# Designing a minibinder against an Atribacterota alcohol dehydrogenase

The target is an alcohol dehydrogenase from unclassified Atribacterota, possibly one domain of it.

Target sequence: MEINLNFTIFIPSKIMVGNNAIENIGEEATKFGASKVLIITDVGIVKSGIMDKVRRILENRNLKVGVFEGVEPEPHTRVVYDCIKEMEGENYDLLVGIGGGSSIDVTKAVSVLVTNKGKLDDYYGFDKVKKPGLKKIQIPTTAGTGSEVTNVSVLIDENEEKVVIYSPYLYADLAIVVRILGKLFFKEIKI

Starting minibinder: SKLLEVIAQQIVDLLIVALAMQTGEDELDVQLAKDIIEELIKDDPEFAKLLAEAIKNPDGEDFEDTMEKIFDILLKQYKKESQ

Co-folded model of the target and the binder:
């Protein structure tokens, strides 16, 4: 069976790569006009010191920085709501997702839910997000996922079922990728 | 179908990240990479065949190997055109 290859390629993200690319995050956040940044990550990334490095770079640019470290290996929709609750009244204007696919996907969902309002299940499926989310910078710490540059967010709902948001508004505004020495791995596509 | 389009877009997204990691540039020429992929789909039957195979079987045993072959073609063309 042959597949029709007529589709539109859309790649809106700015991508920075390199061993020192993370050092650019402060300048890039300033270019986005950010004043208060929320880092969305997990406890493992906090313990690694990566989160503290990112926070220091951002704070050296006089940005206010909060941290949500509640992301877990399975990206439950409840974590998205927990993050939104911590954001209430805080006027965050830029998100920074740091970690594996779970942190990246939670950041995507938080980004659009903050601006589009409503419940996450209003946005499951194709093209249900009607306007841009908060700007987001994504810093993957695991190789081969690609989530930082995709238009898909995969979550686990309250019934332990996979749910998916597909939207061009999920693309990172900036992806910062630490260069991987050696062989590249193409593991699988998130569906 | 919309699902096949999403799979195709994710495959392209993975190729772009891999390209950025291999070229050693601080900022990838994303528009050039996009244009090259579109040209390869139209003008390179091997690339089109491999891409269709990857889209059809994104969870298959051969997915990683197929993606590596697709990437090798893309990387070669990108290096040629970016100079």
């Amino acid at each position: 069976m042959e597949i029709n290859l007529n589709f539109t390629i859309f790649i809106p993200s700015k991508i920075m790569v390199g061993n020192n690319a993370i050092e650019n995050i402060g300048e890039e956040a300033t270019k986005f006009g950010a004043s208060k940044v929320l880092i969305i990550t997990d406890v493992g990334i906090v313990k690694s010191g990566i989160m503290d490095k990112v926070r220091r770079i951002l704070e050296n640019r006089n940005l206010k920085v909060g941290v949500f470290e509640g992301v877990e290996p399975e990206p439950h929709t409840r974590v998205v709501y927990d993050c939104i609750k911590e954001m209430e009244g805080e006027n965050y204007d830029l998100l920074v997702g740091i970690g594996g696919g779970s942190s990246i996907d939670v950041t995507k969902a938080v980004s659009v839910l903050v601006t589009n309002k409503g419940k996450l299940d209003d946005y499951y499926g194709f093209d249900k997000v009607k306007k841009p989310g908060l700007k987001k910078i994504q810093i993957p710490t695991t190789a081969g996922t690609g989530s930082e540059v995709t238009n898909v967010s995969v979550l686990i709902d309250e019934n332990e079922e996979k749910v998916v948001i597909y939207s061009p508004y999920l693309y990172a505004d900036l992806a910062i990728v630490v260069r991987i020495l050696g062989k590249l791995f193409f593991k699988e596509i998130k569906i | 179908s919309k699902l096949l389009e999403v799979i195709a877009q994710q495959i392209v997204d993975l190729l772009i990240v891999a390209l950025a990691m291999q070229t050693g540039e601080d900022e990838l020429d994303v528009q050039l990479a996009k244009d090259i992929i579109e040209e390869l789909i139209k003008d390179d039957p091997e690339f089109a065949k491999l891409l269709a195979e990857a889209i059809k079987n994104p969870d298959g045993e051969d997915f990683e190997d197929t993606m590596e072959k697709i990437f090798d073609i893309l990387l070669k063309q990108y290096k040629k055109e970016s100079q």

Every structure and outcome here is a computer prediction, and none was measured in a lab.

1. The template, meaning the best design so far, is initially the starting minibinder. Val6, in its first helix, rests against the target's Phe126 and Tyr166. Does Val6→Ala undermine what the template does well? No, it is predicted to keep pace. Alanine still touches both rings, which may be enough in this setting. A tie leaves the template unchanged.

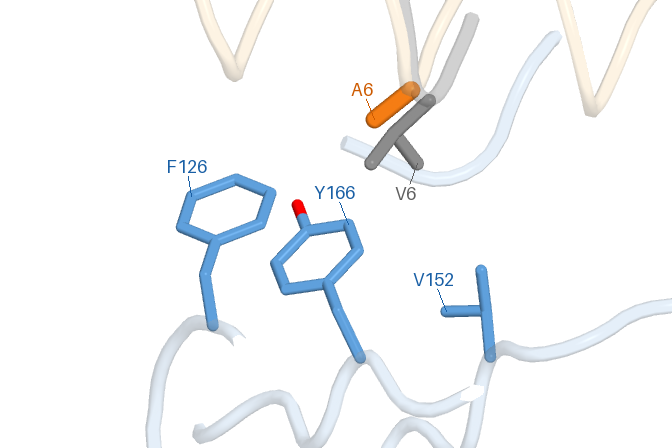
Val6→Ala near the target's Phe126, Val152 and Tyr166, with the old side chain gray, the new one orange and target residues blue. Here and below, any dashes link polar atoms that lie close in one sampled model; the text goes by what most predictions agree on, which may be fewer bonds.

2. Binder Val17, further along the first helix, touches the target's Val149. Does Val17→Leu compromise predicted binding? No, it is an improvement, and Leu17 enters the template. Leucine keeps the Val149 contact, while binder Ala20 shifts from the target's Val17 to its Ile15. The longer side chain may fill this hydrophobic spot better, and leucine generally suits a helix better than valine does.

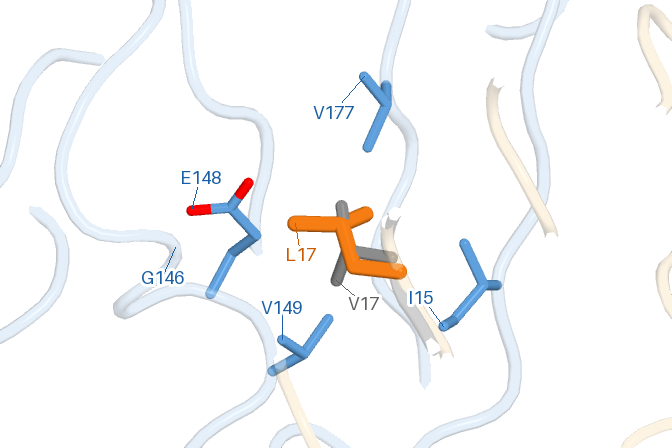
Val17→Leu with the target's Ile15, Gly146, Val149 and Val177.

3. Glu38, in the binder's second helix, lies against the target's Ile9. True or false: Glu38→Ile would favor binding? False; it is predicted to disfavor binding, and the swap is dropped. Isoleucine also touches the target's Ile9, but binder Ala20 and Leu51 lose their respective contacts with target Ile15 and Leu5. The local contact does not explain the decline, since pairing two hydrophobic side chains looks reasonable.

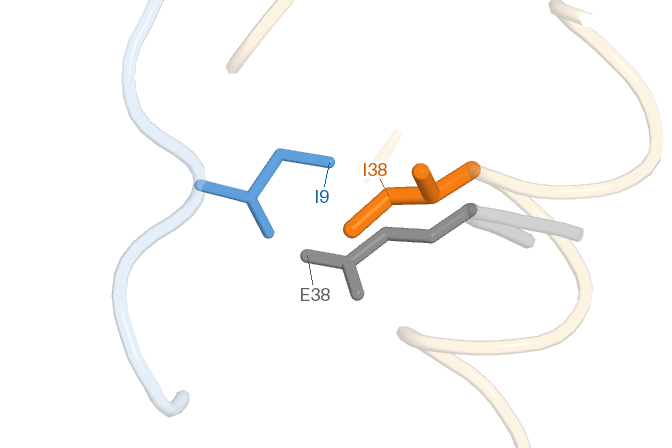
Glu38→Ile beside the target's Ile9.

4. Glu27, in the loop after the binder's first helix, touches the target's Lys14. Does Glu27→Arg undermine the template's hold? No, the modelled binding keeps pace, and Glu27 stays. Arginine puts a positive charge near the lysine, which would ordinarily be unfavorable. Both side chains are long and flexible, so water may screen their charges.

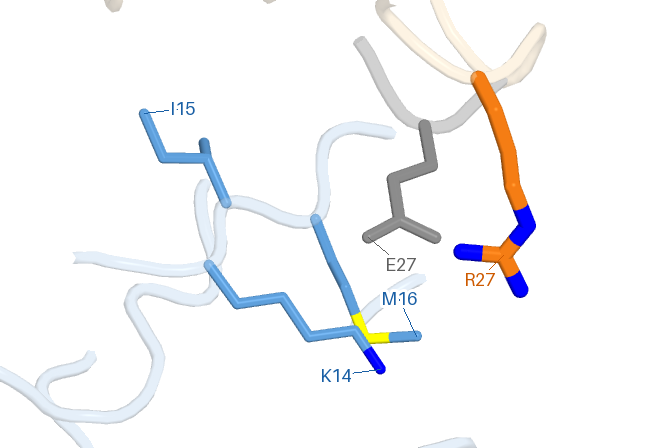
Glu27→Arg with the target's Lys14, Ile15 and Met16.

5. Glu68, in the binder's fourth helix, forms a salt bridge with the target's Lys183. Does Glu68→Asp compromise binding? No, it is computed to match the template, which is retained. The shorter aspartate loses the bridge and only grazes the target's Phe186. This suggests that the charge pair contributes little, as is common for salt bridges exposed to water.

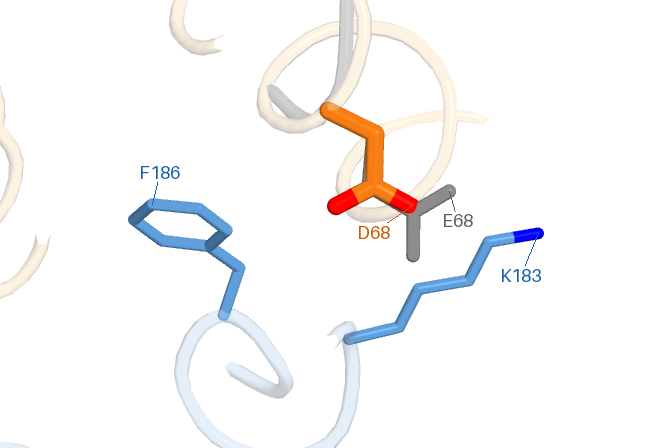
Glu68→Asp with the target's Lys183 and Phe186.

6. Ala48, in the binder's third helix, makes no lasting contact with the target. True or false: Ala48→Ser would favor binding? False; predicted binding is about the same, so alanine remains. Serine just brushes the target's Leu5. A small hydroxyl group at the fringe of the interface probably has little to offer a hydrophobic neighbor.

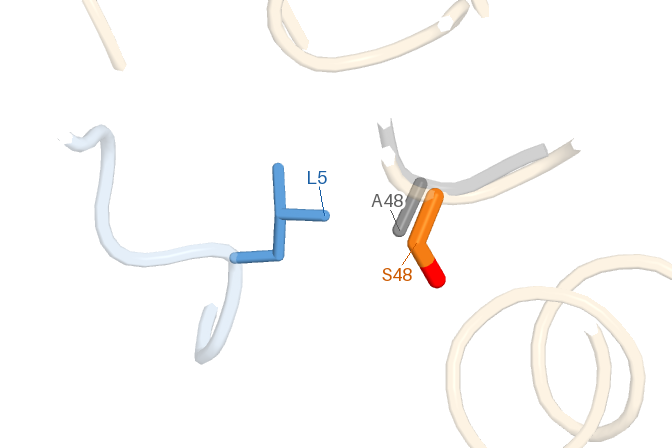
Ala48→Ser near the target's Leu5.

7. Binder Glu25, in the loop after the first helix, sits against the target's Gly18. Does Glu25→Arg undermine the predicted interface? No, it keeps pace, and the template stands. Arginine makes only glancing contact with the target's Val17. Since reversing the charge matters so little, neither side chain seems to have an important partner here.

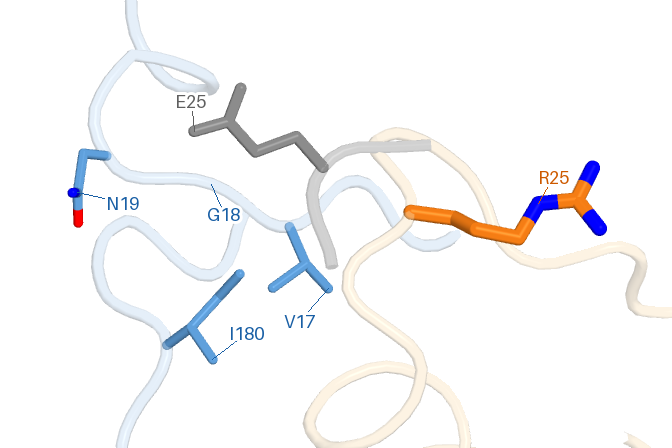
Glu25→Arg with the target's Val17, Gly18, Asn19 and Ile180.

8. Met67, in the binder's fourth helix, leans on the target's Phe186. Does Met67→Val compromise binding? No, the prediction matches the template, so Met67 stays. Valine still reaches the ring, although a few hydrophobic contacts elsewhere disappear. A smaller nonpolar side chain appears sufficient to cover this part of the target.

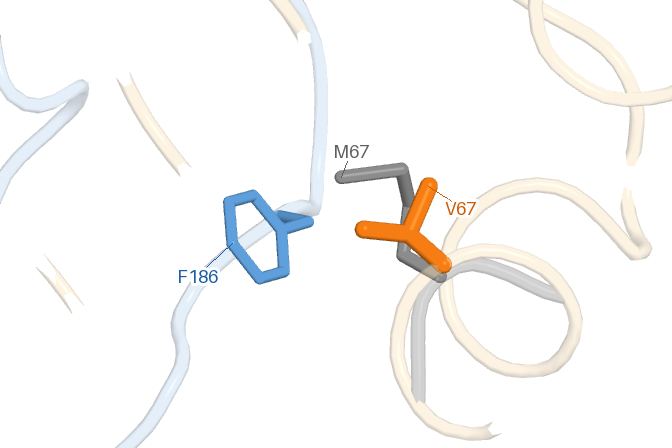
Met67→Val against the target's Phe186.

9. Lys56, in the binder's third helix, only skims the target's Met1. True or false: Lys56→Phe would favor binding? False; binding is expected to be essentially unaffected, and the swap is not kept. Phenylalanine finds no stable contact with the target. An aromatic ring probably adds little without a surface to bury itself against.

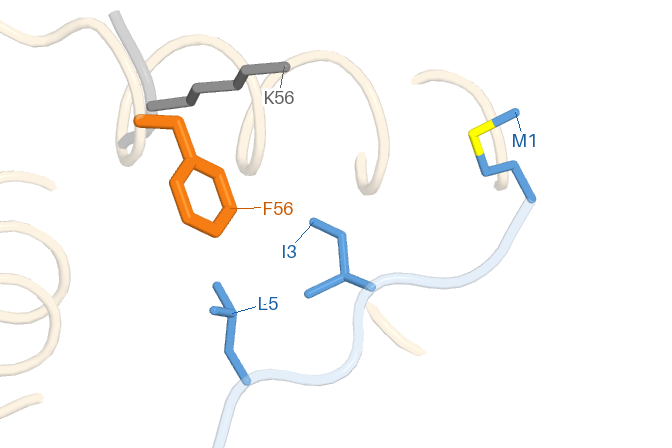
Lys56→Phe with the target's Met1, Ile3 and Leu5.

10. Met21, near the end of the binder's first helix, contacts the target's Leu181 and Leu184. Does Met21→Gln undermine what the template does well? No, it is predicted to build on it, and Gln21 is carried forward. Glutamine lies against the target's Val177 and Ile180 and hydrogen-bonds to the backbone of target Val178, while its own backbone pairs with that of Ile180. Binder Gln22 also gains a bond to that Ile180 backbone. The likely lesson is that this hydrophobic stretch offers free backbone groups, which an amide can satisfy and methionine cannot.

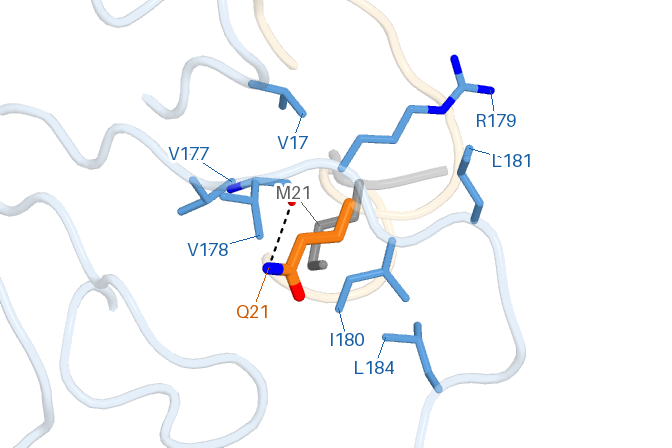
Met21→Gln with the target's Val177, Val178, Arg179, Ile180 and Leu184.

11. In the template that now carries Leu17 and Gln21, binder Val6 still touches the target's Phe126 and Tyr166. Does Val6→Ala compromise binding in this setting? Yes, it is predicted to, and valine stays. Alanine keeps Tyr166 but loses Phe126, and binder Gln21 loses its bonds to target Val178 and Ile180. In round 1 alanine reached both rings, so the smaller side chain may be tolerable only when the helix sits close enough to preserve those contacts.

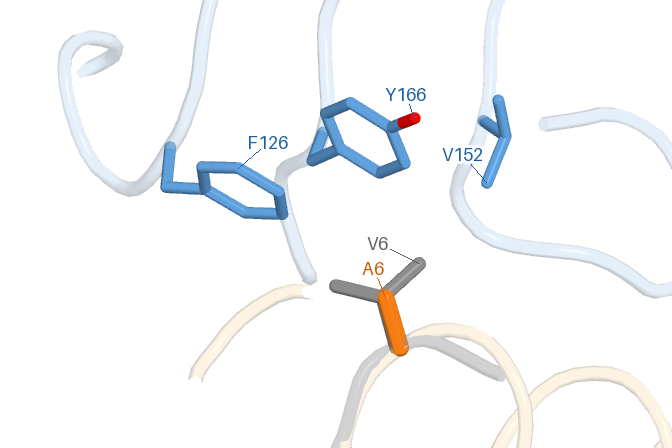
Val6→Ala with the target's Phe126, Val152 and Tyr166.

12. Binder Asp26, in the loop after the first helix, makes a backbone-to-backbone hydrogen bond with the target's Val17. True or false: Asp26→Lys would favor binding? False; the model has it disfavoring binding, and Asp26 is retained. The bond survives, but nearby binder Leu28 loses its backbone pairing with the target's Ile15. Aspartate may help shape the loop so that it lines up with this target strand.

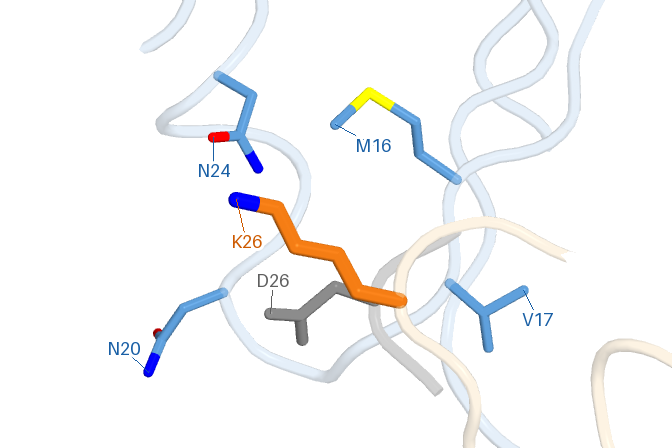
Asp26→Lys with the target's Met16, Val17, Asn20 and Asn24.

13. Ala8, in the binder's first helix, sits against the target's Phe7. Does Ala8→Asp undermine the template's hold? Yes, the predicted loss is large, and the swap is rejected. Aspartate gives up Phe7 and makes only faint contact with the target's Asn6. A charged group probably cannot shed its water to occupy the snug nonpolar spot that suits a methyl group, and aspartate also tends to destabilize the middle of a helix.

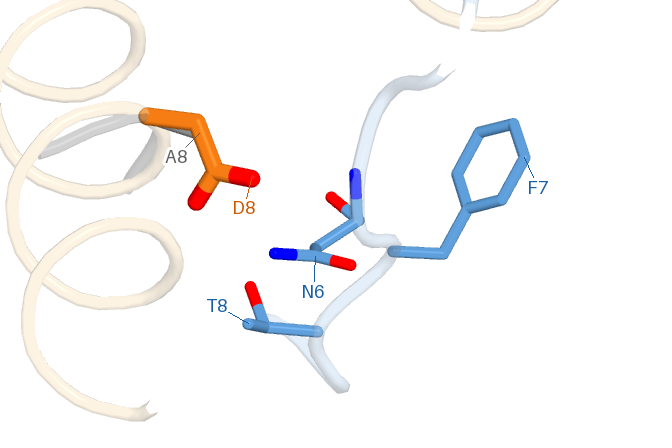
Ala8→Asp with the target's Asn6, Phe7 and Thr8.

14. In the binder's first helix, Gln10 touches the target's Thr150, Val152 and Ile189 and hydrogen-bonds to the backbone of its Lys190. Binder Leu14 touches target Gly146, and binder Leu17 touches target Val149 and Val177. Does Gln10→Met + Leu14→Met + Leu17→Trp compromise predicted binding? Yes, severely, and none of the swaps is kept. Met10 meets the target's Val152, Ile189 and Ile191 but loses the hydrogen bond, and Met14 moves to target Phe186 and Ile189. Trp17 keeps leucine's partners and adds the target's Pro140, Thr145 and Gly146. Crowding by tryptophan or the loss of a polar anchor could outweigh the added contact, but no single swap can be blamed.

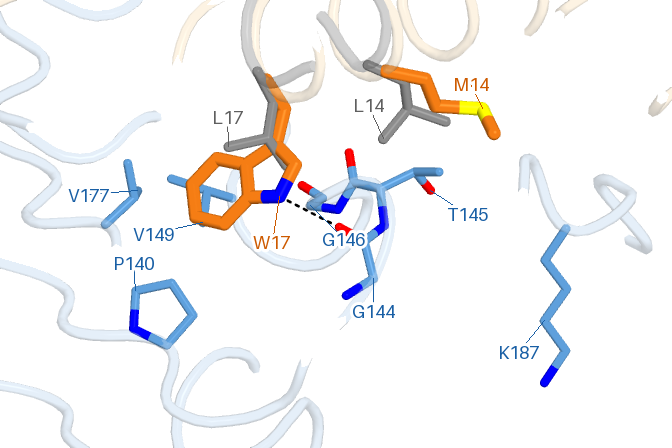
Leu17→Trp and Leu14→Met with the target's Pro140, Thr145, Gly146, Val149, Val177 and Lys187.

15. Ala52, in the binder's third helix, touches the target's Ile3 and Leu5. True or false: Ala52→Glu would favor binding? False; it is computed to disfavor binding, and the template is unchanged. Glutamate keeps Ile3 but loses Leu5, and binder Gln21 loses its bond to target Val178. A carboxylate may sit poorly against this hydrophobic pair near the start of the target chain.

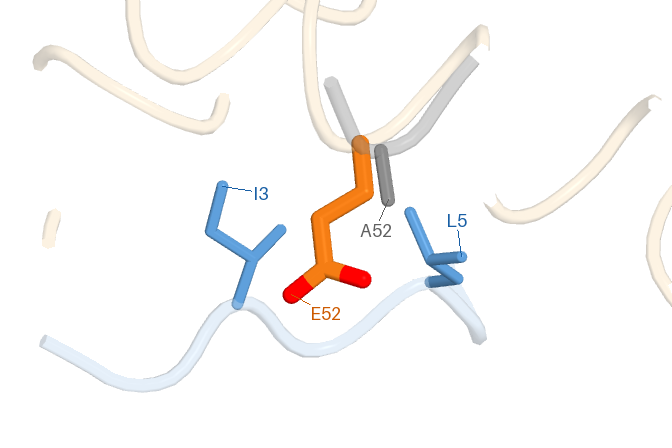
Ala52→Glu with the target's Ile3 and Leu5.

16. Binder Leu14 touches the target's Gly146, binder Glu25 grazes target Val17, and binder Ala52 contacts target Ile3 and Leu5. Does Leu14→Gln + Glu25→Ala + Ala52→Lys undermine what the template does well? No, the combination is predicted to build on it, and all three swaps are adopted. Gln14 lies against the target's Phe186 and Lys187 and hydrogen-bonds to the Lys187 backbone. The backbone of Ala25 bonds to target Arg179. Lys52 keeps both of alanine's partners, perhaps because its carbon chain, longer than glutamate's, holds the charge clear of them. The new hydrogen bonds plausibly help, even though binder Gln10 loses its bond to target Lys190, but the credit cannot be divided among the swaps.

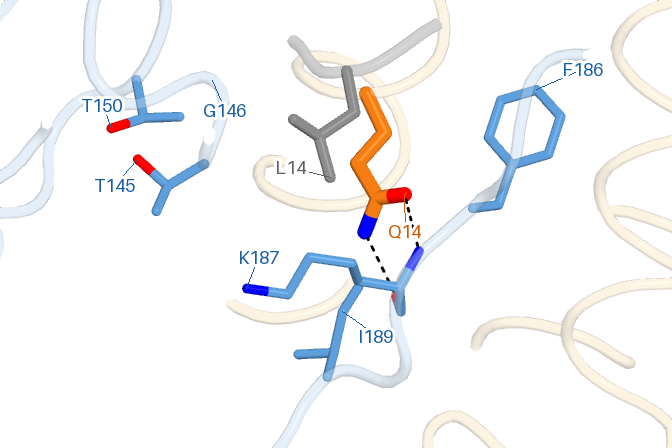
Leu14→Gln with the target's Gly146, Thr150, Phe186, Lys187 and Ile189.

17. Binder Asp26 now forms a salt bridge with the target's Arg179 as well as its backbone bond to target Val17. Does Asp26→Tyr compromise binding? Yes, the prediction is worse, so aspartate stays. Tyrosine keeps the backbone bond, touches the target's Met16 and Ala21 and hydrogen-bonds to its Asn24. The salt bridge is lost, however, and binder Ala20 and Gln21 slip off target Val177. The new contacts apparently do not make up for aspartate's charge and fit in the loop.

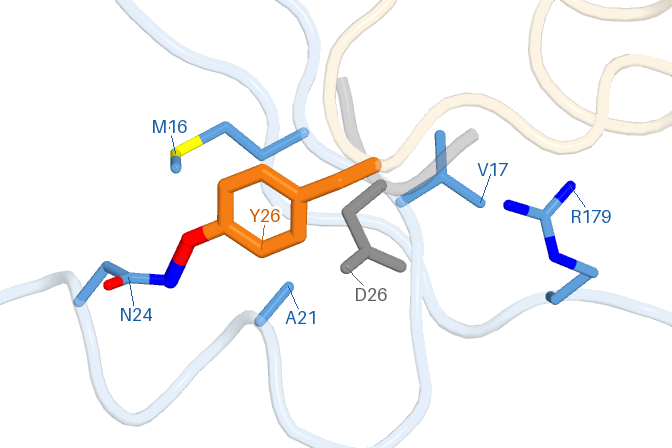
Asp26→Tyr with the target's Met16, Val17, Ala21, Asn24 and Arg179.

18. Binder Asp26 again starts out paired with the target's Val17 backbone and Arg179 side chain. True or false: Asp26→Glu would favor binding? False; it is predicted to disfavor binding, and the swap is discarded. Glutamate preserves the charge and the backbone bond, yet misses the salt bridge, and the same Val177 contacts disappear. Lysine also fared worse in round 12, before the template had that bridge, so aspartate's short shape probably matters along with its charge.

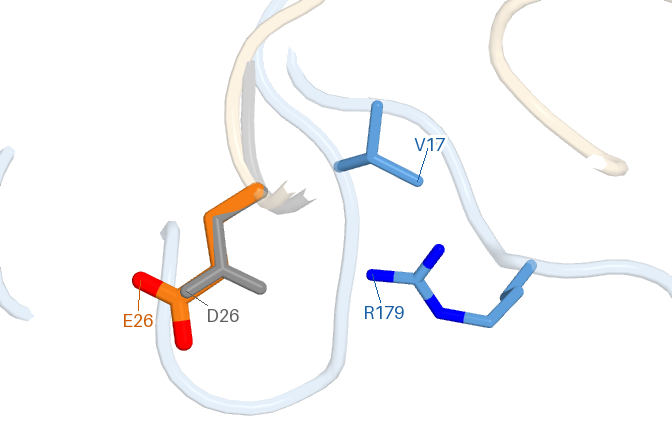
Asp26→Glu with the target's Val17 and Arg179.

The best design overall comes from round 16 and differs from the start by Leu14→Gln + Val17→Leu + Met21→Gln + Glu25→Ala + Ala52→Lys. Its predicted binding is far better than the starting design's, and its interface is modelled with confidence.

Final minibinder: SKLLEVIAQQIVDQLILALAQQTGADELDVQLAKDIIEELIKDDPEFAKLLKEAIKNPDGEDFEDTMEKIFDILLKQYKKESQ

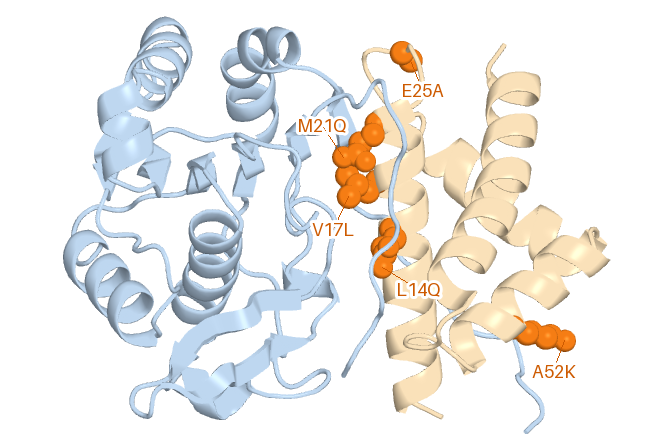
The whole final complex, with the target pale blue, the binder pale orange and the side chains that differ from the start as orange spheres.

Against this target, the predictions favor a first helix that combines well-sized hydrophobic side chains with amides that reach the target's backbone. The binder does best with valine at 6 against target Phe126 and Tyr166, alanine at 8 against target Phe7, and leucine at 17 against target Val149 and Val177. Glutamine at 21 suits the target's Val177 to Ile180 stretch. Glutamine at 14 bonds to the backbone of target Lys187, though it was only tested alongside Ala25 and Lys52.

In the following binder loop, the predictions favor aspartate at 26, paired with target Arg179, and backbone bonds from positions 26 and 28 to target Val17 and Ile15. The later helices cover the target's Ile3, Leu5 and Phe186, with binder position 67 accepting methionine or valine. Binder positions 27, 48, 56 and 68 tolerate the swaps tried but gain nothing from them.

The predictions argue against acidic side chains at binder positions 8 and 52, isoleucine at 38, and lysine, tyrosine or even glutamate at 26. They also disfavor combining methionines at 10 and 14 with tryptophan at 17. Added hydrophobic bulk is no reliable route to better modelled binding here, whereas a close fit and satisfied backbone groups appear to be rewarded.